# Single-residue replacements in a nanobody against a Calx-beta domain-containing protein

The target was a Calx-beta domain-containing protein from Gammaproteobacteria.

Target sequence: MLSSRHYDTVTFDVRDNATMLFFARTSAAGDIEDYLLLMRADGEDLDESIYLEINENQFAGHDLIQEARMTGNMLTLELREPVAELDGASEIVLTFDDSPENRSSIKSGALRVLGNTLAGGHA

Starting nanobody (VHH), numbered sequentially along the chain: QLQLVESGGGLVQAGGSLRLSCTASGSAFIMGWFRQGPGKEREFVAYISANGGATYYADSVKGRFTISRDNAKNTLYLQMNSLKSEDTAVYYCAAMRLVNKELDFVWGKGTRVTVSS

The predicted pose of the binder on its target:
Amino acid sequence: MLSSRHYDTVTFDVRDNATMLFFARTSAAGDIEDYLLLMRADGEDLDESIYLEINENQFAGHDLIQEARMTGNMLTLELREPVAELDGASEIVLTFDDSPENRSSIKSGALRVLGNTLAGGHA
Amino acid sequence: QLQLVESGGGLVQAGGSLRLSCTASGSAFIMGWFRQGPGKEREFVAYISANGGATYYADSVKGRFTISRDNAKNTLYLQMNSLKSEDTAVYYCAAMRLVNKELDFVWGKGTRVTVSS
């Protein structure tokens, strides 16, 4: 089972030794209708689990992602276990608008946040 | 421009409790608490989702601290129980929002918590 969603905005930020990759769906007025946040602590000794939050489903947790796969403007998150808040889904498939800003944010943030969880992330 | 004002800090004995508050001048999306101890880098304490339905805590505070929010009052709270000397820090309220499709982090000025043994 999978849960799918689309976001018009991808942004990336690093603050206080944490990397954040943020996906947002915005209204015409600029209000946020939903978001998905991936966050991971960065540090010399840190092997921190990936924090996942999805606003629309009122769901958050860490260490939930078994494997991530990126293809073009599509990110697939394979979950360790089905999630009741996502109607029992064991996969999240998200897409995002193909814009220079979004491509830059993905390029800068995805490997840092997802690390070894990202399939093909090894060099 | 969003403004955040923390309150509730003070001196407390180890094992005691404090409740921190942070009042925002308007609505914010994700909110959280950070802290900076003497001679240390600022560190994450807790996040809460925009409508309060999801929370996330640093391992060092899990089970002792509770983050909550009252969106009708634009106020964020941190209930701190079983305080330890290691919790001594300046505690900062933080809020996240999008401005022109970029993340914008807004910080308060902080409130000092001192835990004496």
């Amino acid at each position: 089972m999978l849960s799918s969603r689309h976001y018009d905005t991808v942004t990336f930020d690093v603050r206080d030794n944490a990397t954040m990759l943020f996906f947002a769906r915005t209204s015409a007025a600029g209000d946020i209708e939903d978001y998905l946040l991936l966050m991971r602590a960065d540090g010399e000794d840190l092997d921190e689990s990936i924090y996942l939050e999805i606003n629309e489903n009122q769901f958050a947790g860490h260490d939930l992602i078994q494997e991530a796969r990126m293809t073009g403007n599509m990110l697939t998150l394979e979950l360790r276990e089905p999630v009741a808040e996502l109607d029992g889904a064991s996969e999240i498939v998200l897409t995002f608008d193909d814009s220079p800003e979004n491509r830059s944010s993905i390029k800068s943030g995805a490997l840092r946040v997802l690390g070894n969880t990202l399939a093909g992330g090894h060099a | 421009q969003l403004q955040l004002v923390e309150s509730g800090g003070g001196l407390v004995q180890a094992g005691g409790s404090l409740r921190l508050s942070c009042t925002a001048s308007g609505s914010a999306f994700i909110m959280g608490w950070f802290r900076q101890g003497p001679g240390k880098e600022r560190e994450f304490v807790a996040y809460i989702s925009a409508n309060g339905g999801a929370t996330y805590y640093a391992d060092s505070v899990k089970g002792r601290f509770t983050i909550s929010r009252d969106n009708a009052k634009n106020t964020l709270y941190l209930q701190m129980n079983s305080l330890k000397s290691e919790d001594t820090a300046v505690y900062y309220c933080a809020a996240m929002r999008l401005v022109n499709k970029e993340l914008d982090f807004v910080w308060g000025k902080g409130t000092r918590v001192t835990v004496s043994s």

All structures and binding effects described here were computed, not measured.

## S49P

The first step replaced binder S49, in the CDR2 loop, with proline. The starting design, which served as the baseline, could not be placed reliably on the target, so the serine's contacts were unknown. The replacement was predicted to weaken binding. The variant had no dependable placement either, leaving no contacts to explain the result, although proline may have restricted the loop's backbone unfavorably. S49 was retained.

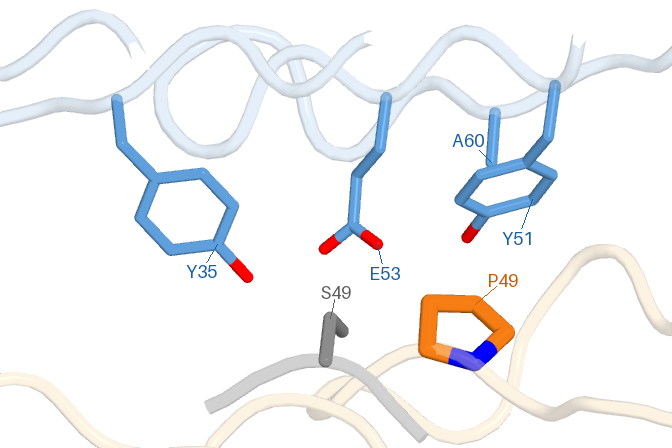
Binder replacement S49P, with the old side chain in gray, the new one in orange and target Y35, Y51, E53 and A60 in blue. Only one of the repeated predictions is pictured each time, with dashes for its possible hydrogen bonds; the text follows the consensus of the predictions, so the two can differ.

## F29M

Binder F29, an aromatic CDR1 residue with no assignable partners, was changed to methionine. Predicted binding was essentially unchanged, and the baseline was kept. The binding mode remained uncertain, so the step said little about whether a ring or a flexible hydrophobic chain suited this position.

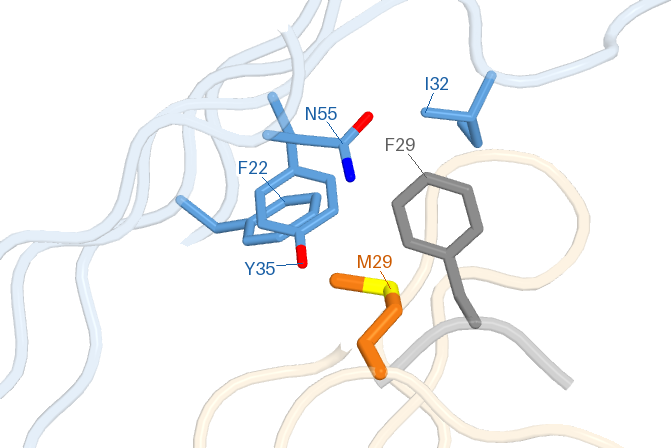
Binder replacement F29M with target F22, I32, Y35 and N55.

## I30D

The adjacent binder residue, I30, whose contacts were also undefined, was replaced with aspartate. This variant was expected to be a weaker binder and was dropped. No reliable complex emerged, so a penalty for introducing negative charge was only one possible explanation.

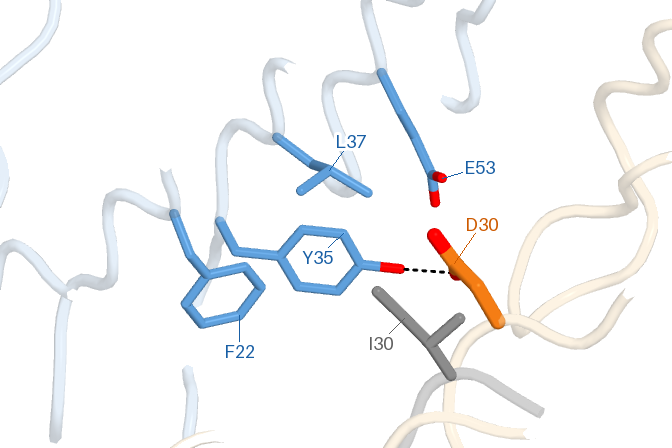
Binder replacement I30D with target F22, Y35, L37 and E53.

## I30Y

The same isoleucine was next exchanged for tyrosine, a larger side chain with an aromatic ring and a hydroxyl group. Modelled binding was weaker than for the baseline, which kept I30. The ring may have been too bulky, but the nanobody's position was too uncertain to confirm this.

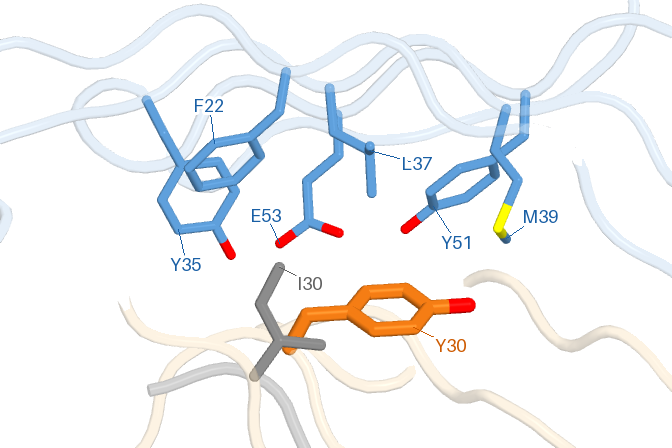
Binder replacement I30Y with target F22, Y35, L37, M39, Y51 and E53.

## L98W

In CDR3, binder L98 was replaced with tryptophan. What the leucine touched could not be established. The replacement was predicted to leave binding about the same and was not adopted. The larger hydrophobic surface did not settle the nanobody into a defined orientation.

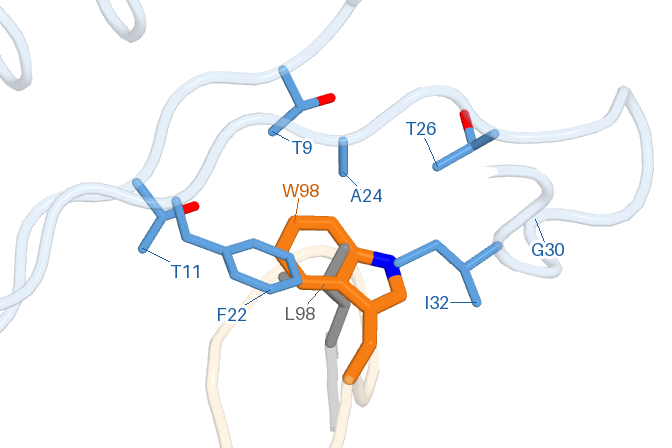
Binder replacement L98W with target T9, T11, F22, A24, T26 and I32.

## I30N

This step changed binder I30, still without known partners, to the neutral, polar asparagine. The replacement was predicted to strengthen binding, and the variant became the baseline.

The complex could now be modelled with confidence, and N30 lay against target Y35 and formed a hydrogen bond to it. A compact amide probably suited this site in a way the other residues did not. The isoleucine side chain cannot form hydrogen bonds, tyrosine is much larger, and aspartate, although similar in shape, is charged and normally only accepts them.

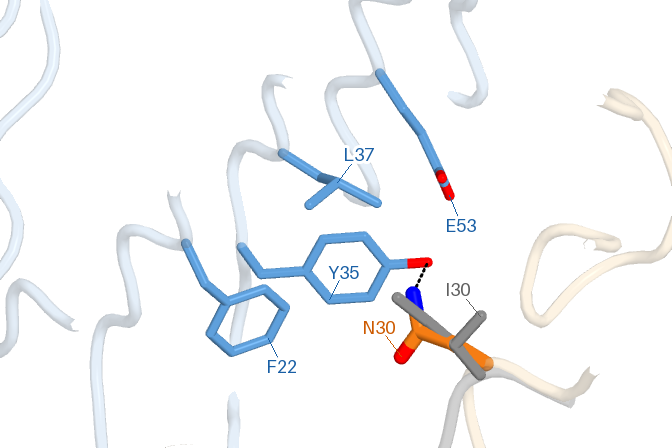
Binder replacement I30N with target F22, Y35, L37 and E53.

## L103K

Binder L103, in CDR3, was replaced with lysine. In the I30N baseline, the leucine rested against target T11, D13 and F22 and made a backbone hydrogen bond to T11. The variant was expected to be a much weaker binder and was discarded.

It no longer adopted a well-defined position on the target. Although target D13 offered a possible charge partner, the leucine's nonpolar fit beside F22 probably mattered more, and partly burying a lysine there would have been costly.

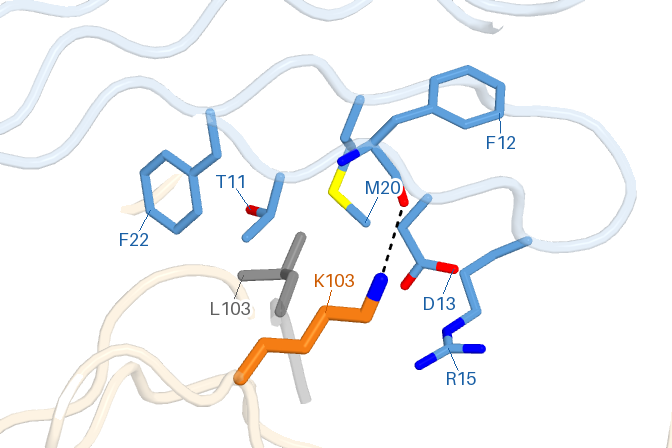
Binder replacement L103K with target T11, F12, D13, R15, M20 and F22.

## Y47E

At the start of CDR2, binder Y47 was changed to glutamate. The tyrosine contacted target L37, M39 and Y51 and was hydrogen-bonded to E53. Predicted binding fell sharply, so Y47 stayed.

No trustworthy arrangement of the complex remained. Glutamate presumably failed to cover the hydrophobic patch on the target's strands, and it would also have put a negative charge near the acidic E53.

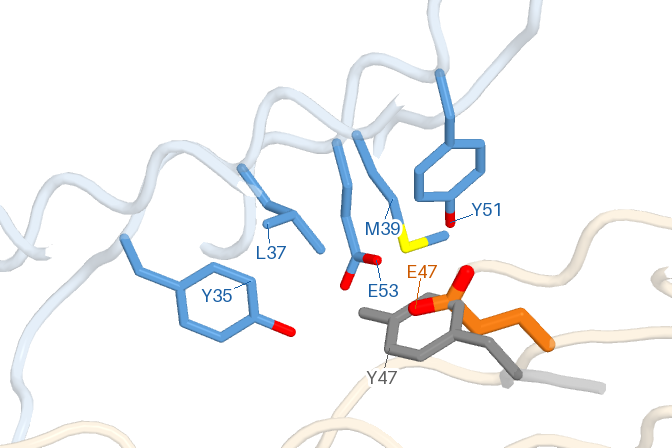
Binder replacement Y47E with target Y35, L37, M39, Y51 and E53.

## Y56D

Binder Y56, on the strand leading out of CDR2, was replaced with aspartate. The tyrosine lay against target M39, R40, A41, Y51 and H62 and formed a hydrogen bond to the backbone of A41. The replacement was predicted to weaken binding greatly and was not kept.

The variant could not be positioned reliably. Aspartate was probably too short and too polar to span this surface, and the nearby target R40 apparently did not compensate.

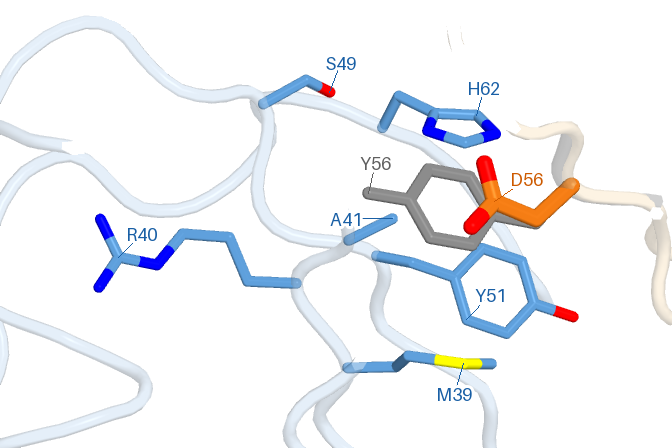
Binder replacement Y56D, with the variant superimposed on the earlier design's pose, beside target M39, R40, A41, S49, Y51 and H62.

## Y56I

Binder Y56, with the same contacts around target M39, A41 and Y51, was then exchanged for the hydrophobic isoleucine. The result was expected to be a far weaker binder, and the baseline stood.

Again the binding mode became uncertain. Together with Y56D, this suggested that hydrophobicity alone was insufficient and that the site depended on tyrosine's flat ring, its reach or its hydrogen bonding.

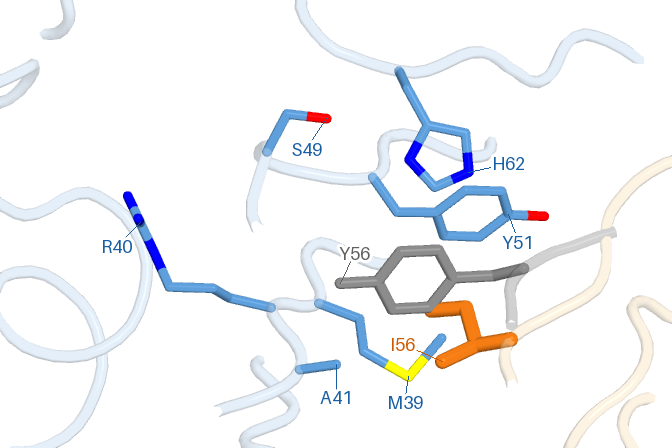
Binder replacement Y56I with target M39, R40, A41, S49, Y51 and H62.

## N51R

Binder N51, in the CDR2 loop, only grazed target Q58. It was replaced with arginine. This was predicted to strengthen binding substantially, and N51R joined I30N in the baseline.

R51 lay along target Q58 and formed a hydrogen bond to it. Elsewhere, close contacts between binder K101 and target T9 and between binder F105 and target R15 were lost. The longer side chain likely engaged a polar surface that asparagine could scarcely reach, outweighing those losses.

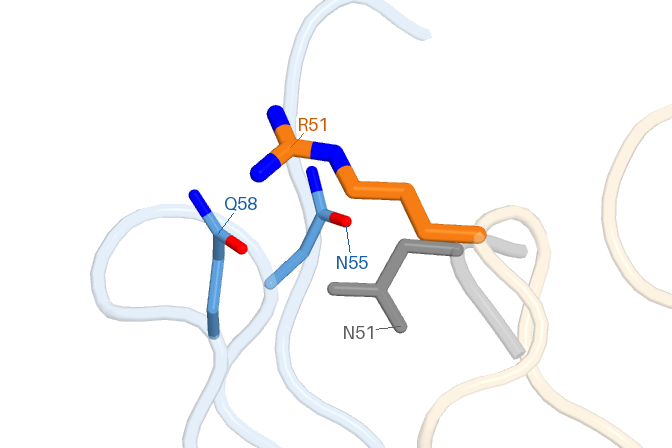
Binder replacement N51R with target N55 and Q58.

## M96F

Near the beginning of CDR3, binder M96, which touched target M20, was changed to phenylalanine. Computed binding was much weaker, and methionine was retained.

F96 still touched M20, but the surrounding interface shifted. Binder F29 lost contact with target I32, and binder L103 lost its backbone hydrogen bond to target T11. Binder F105 regained target R15, while binder D59 came up against the similarly charged target E48. The rigid ring may have displaced the nanobody where flexible methionine could adapt.

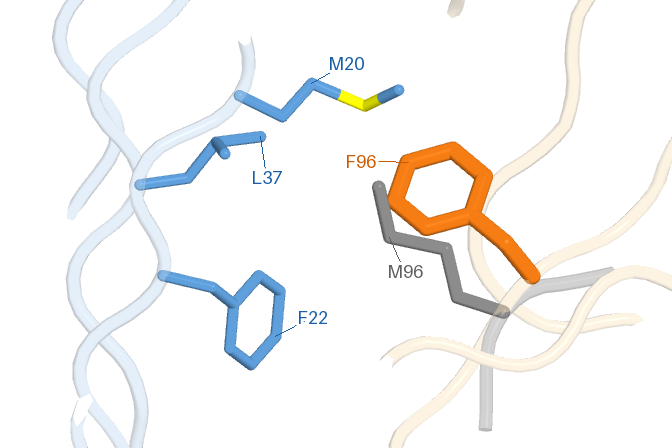
Binder replacement M96F with target M20, F22 and L37.

## G52S

Binder G52, a CDR2 residue with no consistent target contact, was replaced with serine. The variant was expected to be a much stronger binder and became the baseline, carrying I30N, N51R and G52S.

S52 itself made only glancing contact with target E53, Q58 and A60, too little to explain so large an effect. However, binder S49 gained a hydrogen bond to target E53, and binder R51 moved its hydrogen bond from target Q58 to the backbone of N55. Binder F29 also came to rest on target F22. Serine, being less flexible than glycine, may have favored a loop conformation that positioned its neighbors better.

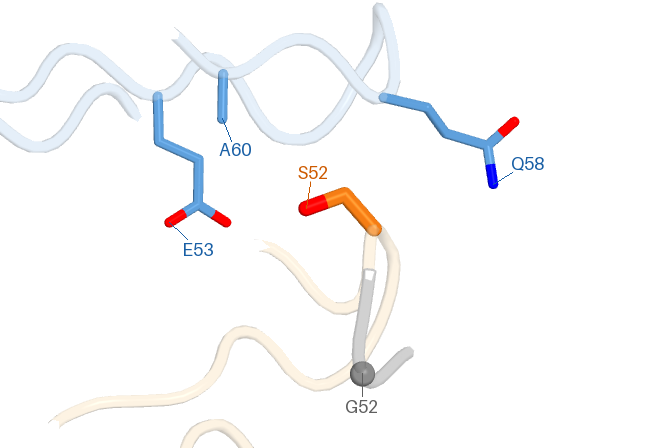
Binder replacement G52S, with the earlier binder superimposed on the variant's pose, beside target E53, Q58 and A60.

## K101Q

In CDR3, binder K101 was changed to glutamine. The lysine lightly brushed target D8, T9 and T11. The replacement was predicted to weaken binding and was set aside.

Q101 kept marginal contact with T9 and T11 but not D8, and binder F29 no longer rested on target F22. Removing the positive charge may have cost a loose attraction to the acidic D8, which would not have required a tight fit.

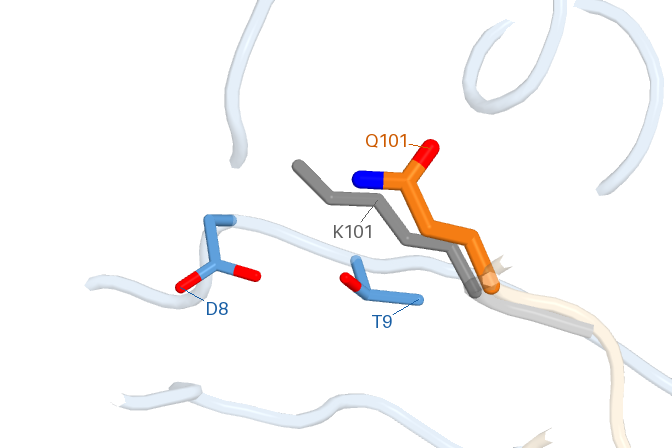
Binder replacement K101Q with target D8 and T9.

## R51E

This step reversed the charge of binder R51 by introducing glutamate. The arginine lay against target Q58 and was hydrogen-bonded to the backbone of N55. A large loss of binding was predicted, and R51 remained in the baseline.

E51 only skimmed N55 and Q58, without the hydrogen bond. Binder L103 also lost contact with target M20, while binder W107 gained contact with target R15. Like asparagine, glutamate probably lacked the necessary reach. Its charged side chain also could not donate a hydrogen bond and may have been repelled by target E56.

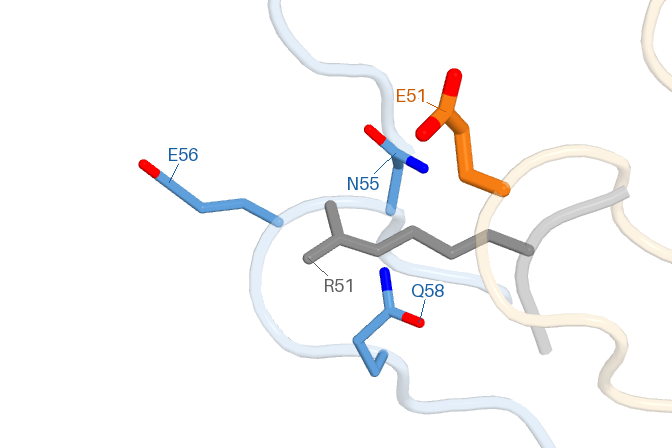
Binder replacement R51E with target N55, E56 and Q58.

## L103Y

Binder L103 was replaced with tyrosine. In this baseline, the leucine sat among target T11, F12, M20 and F22 and held its backbone hydrogen bond to T11. The variant was expected to be a far weaker binder and was rejected.

Its placement on the target became unreliable. Considered alongside L103K, the result suggested a snug, largely nonpolar site that accommodated neither a charge nor a bulky ring with a polar tip.

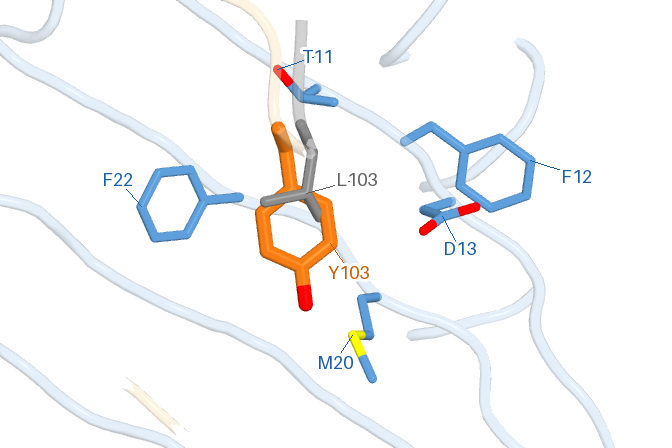
Binder replacement L103Y with target T11, F12, D13, M20 and F22.

## The design carrying I30N, N51R and G52S

The best design combined I30N, N51R and G52S. It was expected to be a much stronger binder than the starting nanobody, and its interface was modelled with confidence.

Final sequence: QLQLVESGGGLVQAGGSLRLSCTASGSAFNMGWFRQGPGKEREFVAYISARSGATYYADSVKGRFTISRDNAKNTLYLQMNSLKSEDTAVYYCAAMRLVNKELDFVWGKGTRVTVSS

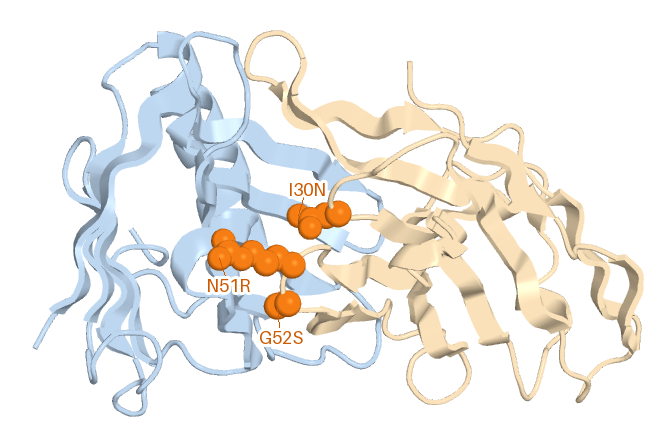
The whole final complex, with the target in pale blue, the binder in pale orange and side chains that differ from the start as orange spheres.

The predictions favored a binder that covered the hydrophobic face of the target's strands with well-fitted side chains. Tyrosines at binder positions 47 and 56 shared target M39 and Y51, with Y47 hydrogen-bonded to target E53 and Y56 to the backbone of target A41 and S49. Binder F29, M96, L98 and L103 gathered around target F22, where flexible methionine was preferred at 96 and leucine at 103. Binder F44 and F105 helped cover target M20 but were never varied.

Around this core, the predictions favored specific polar residues on the binder: a compact neutral amide at 30 for target Y35, and a long, positively charged hydrogen-bond donor at 51 for target N55 and Q58. Serines were preferred at 49 and 52, near target E53, and lysine at 101, near target D8. The models argued against acidic residues at 30, 47, 51 and 56, aromatic rings at 30, 96 and 103, lysine at 103, isoleucine at 56 and proline at 49.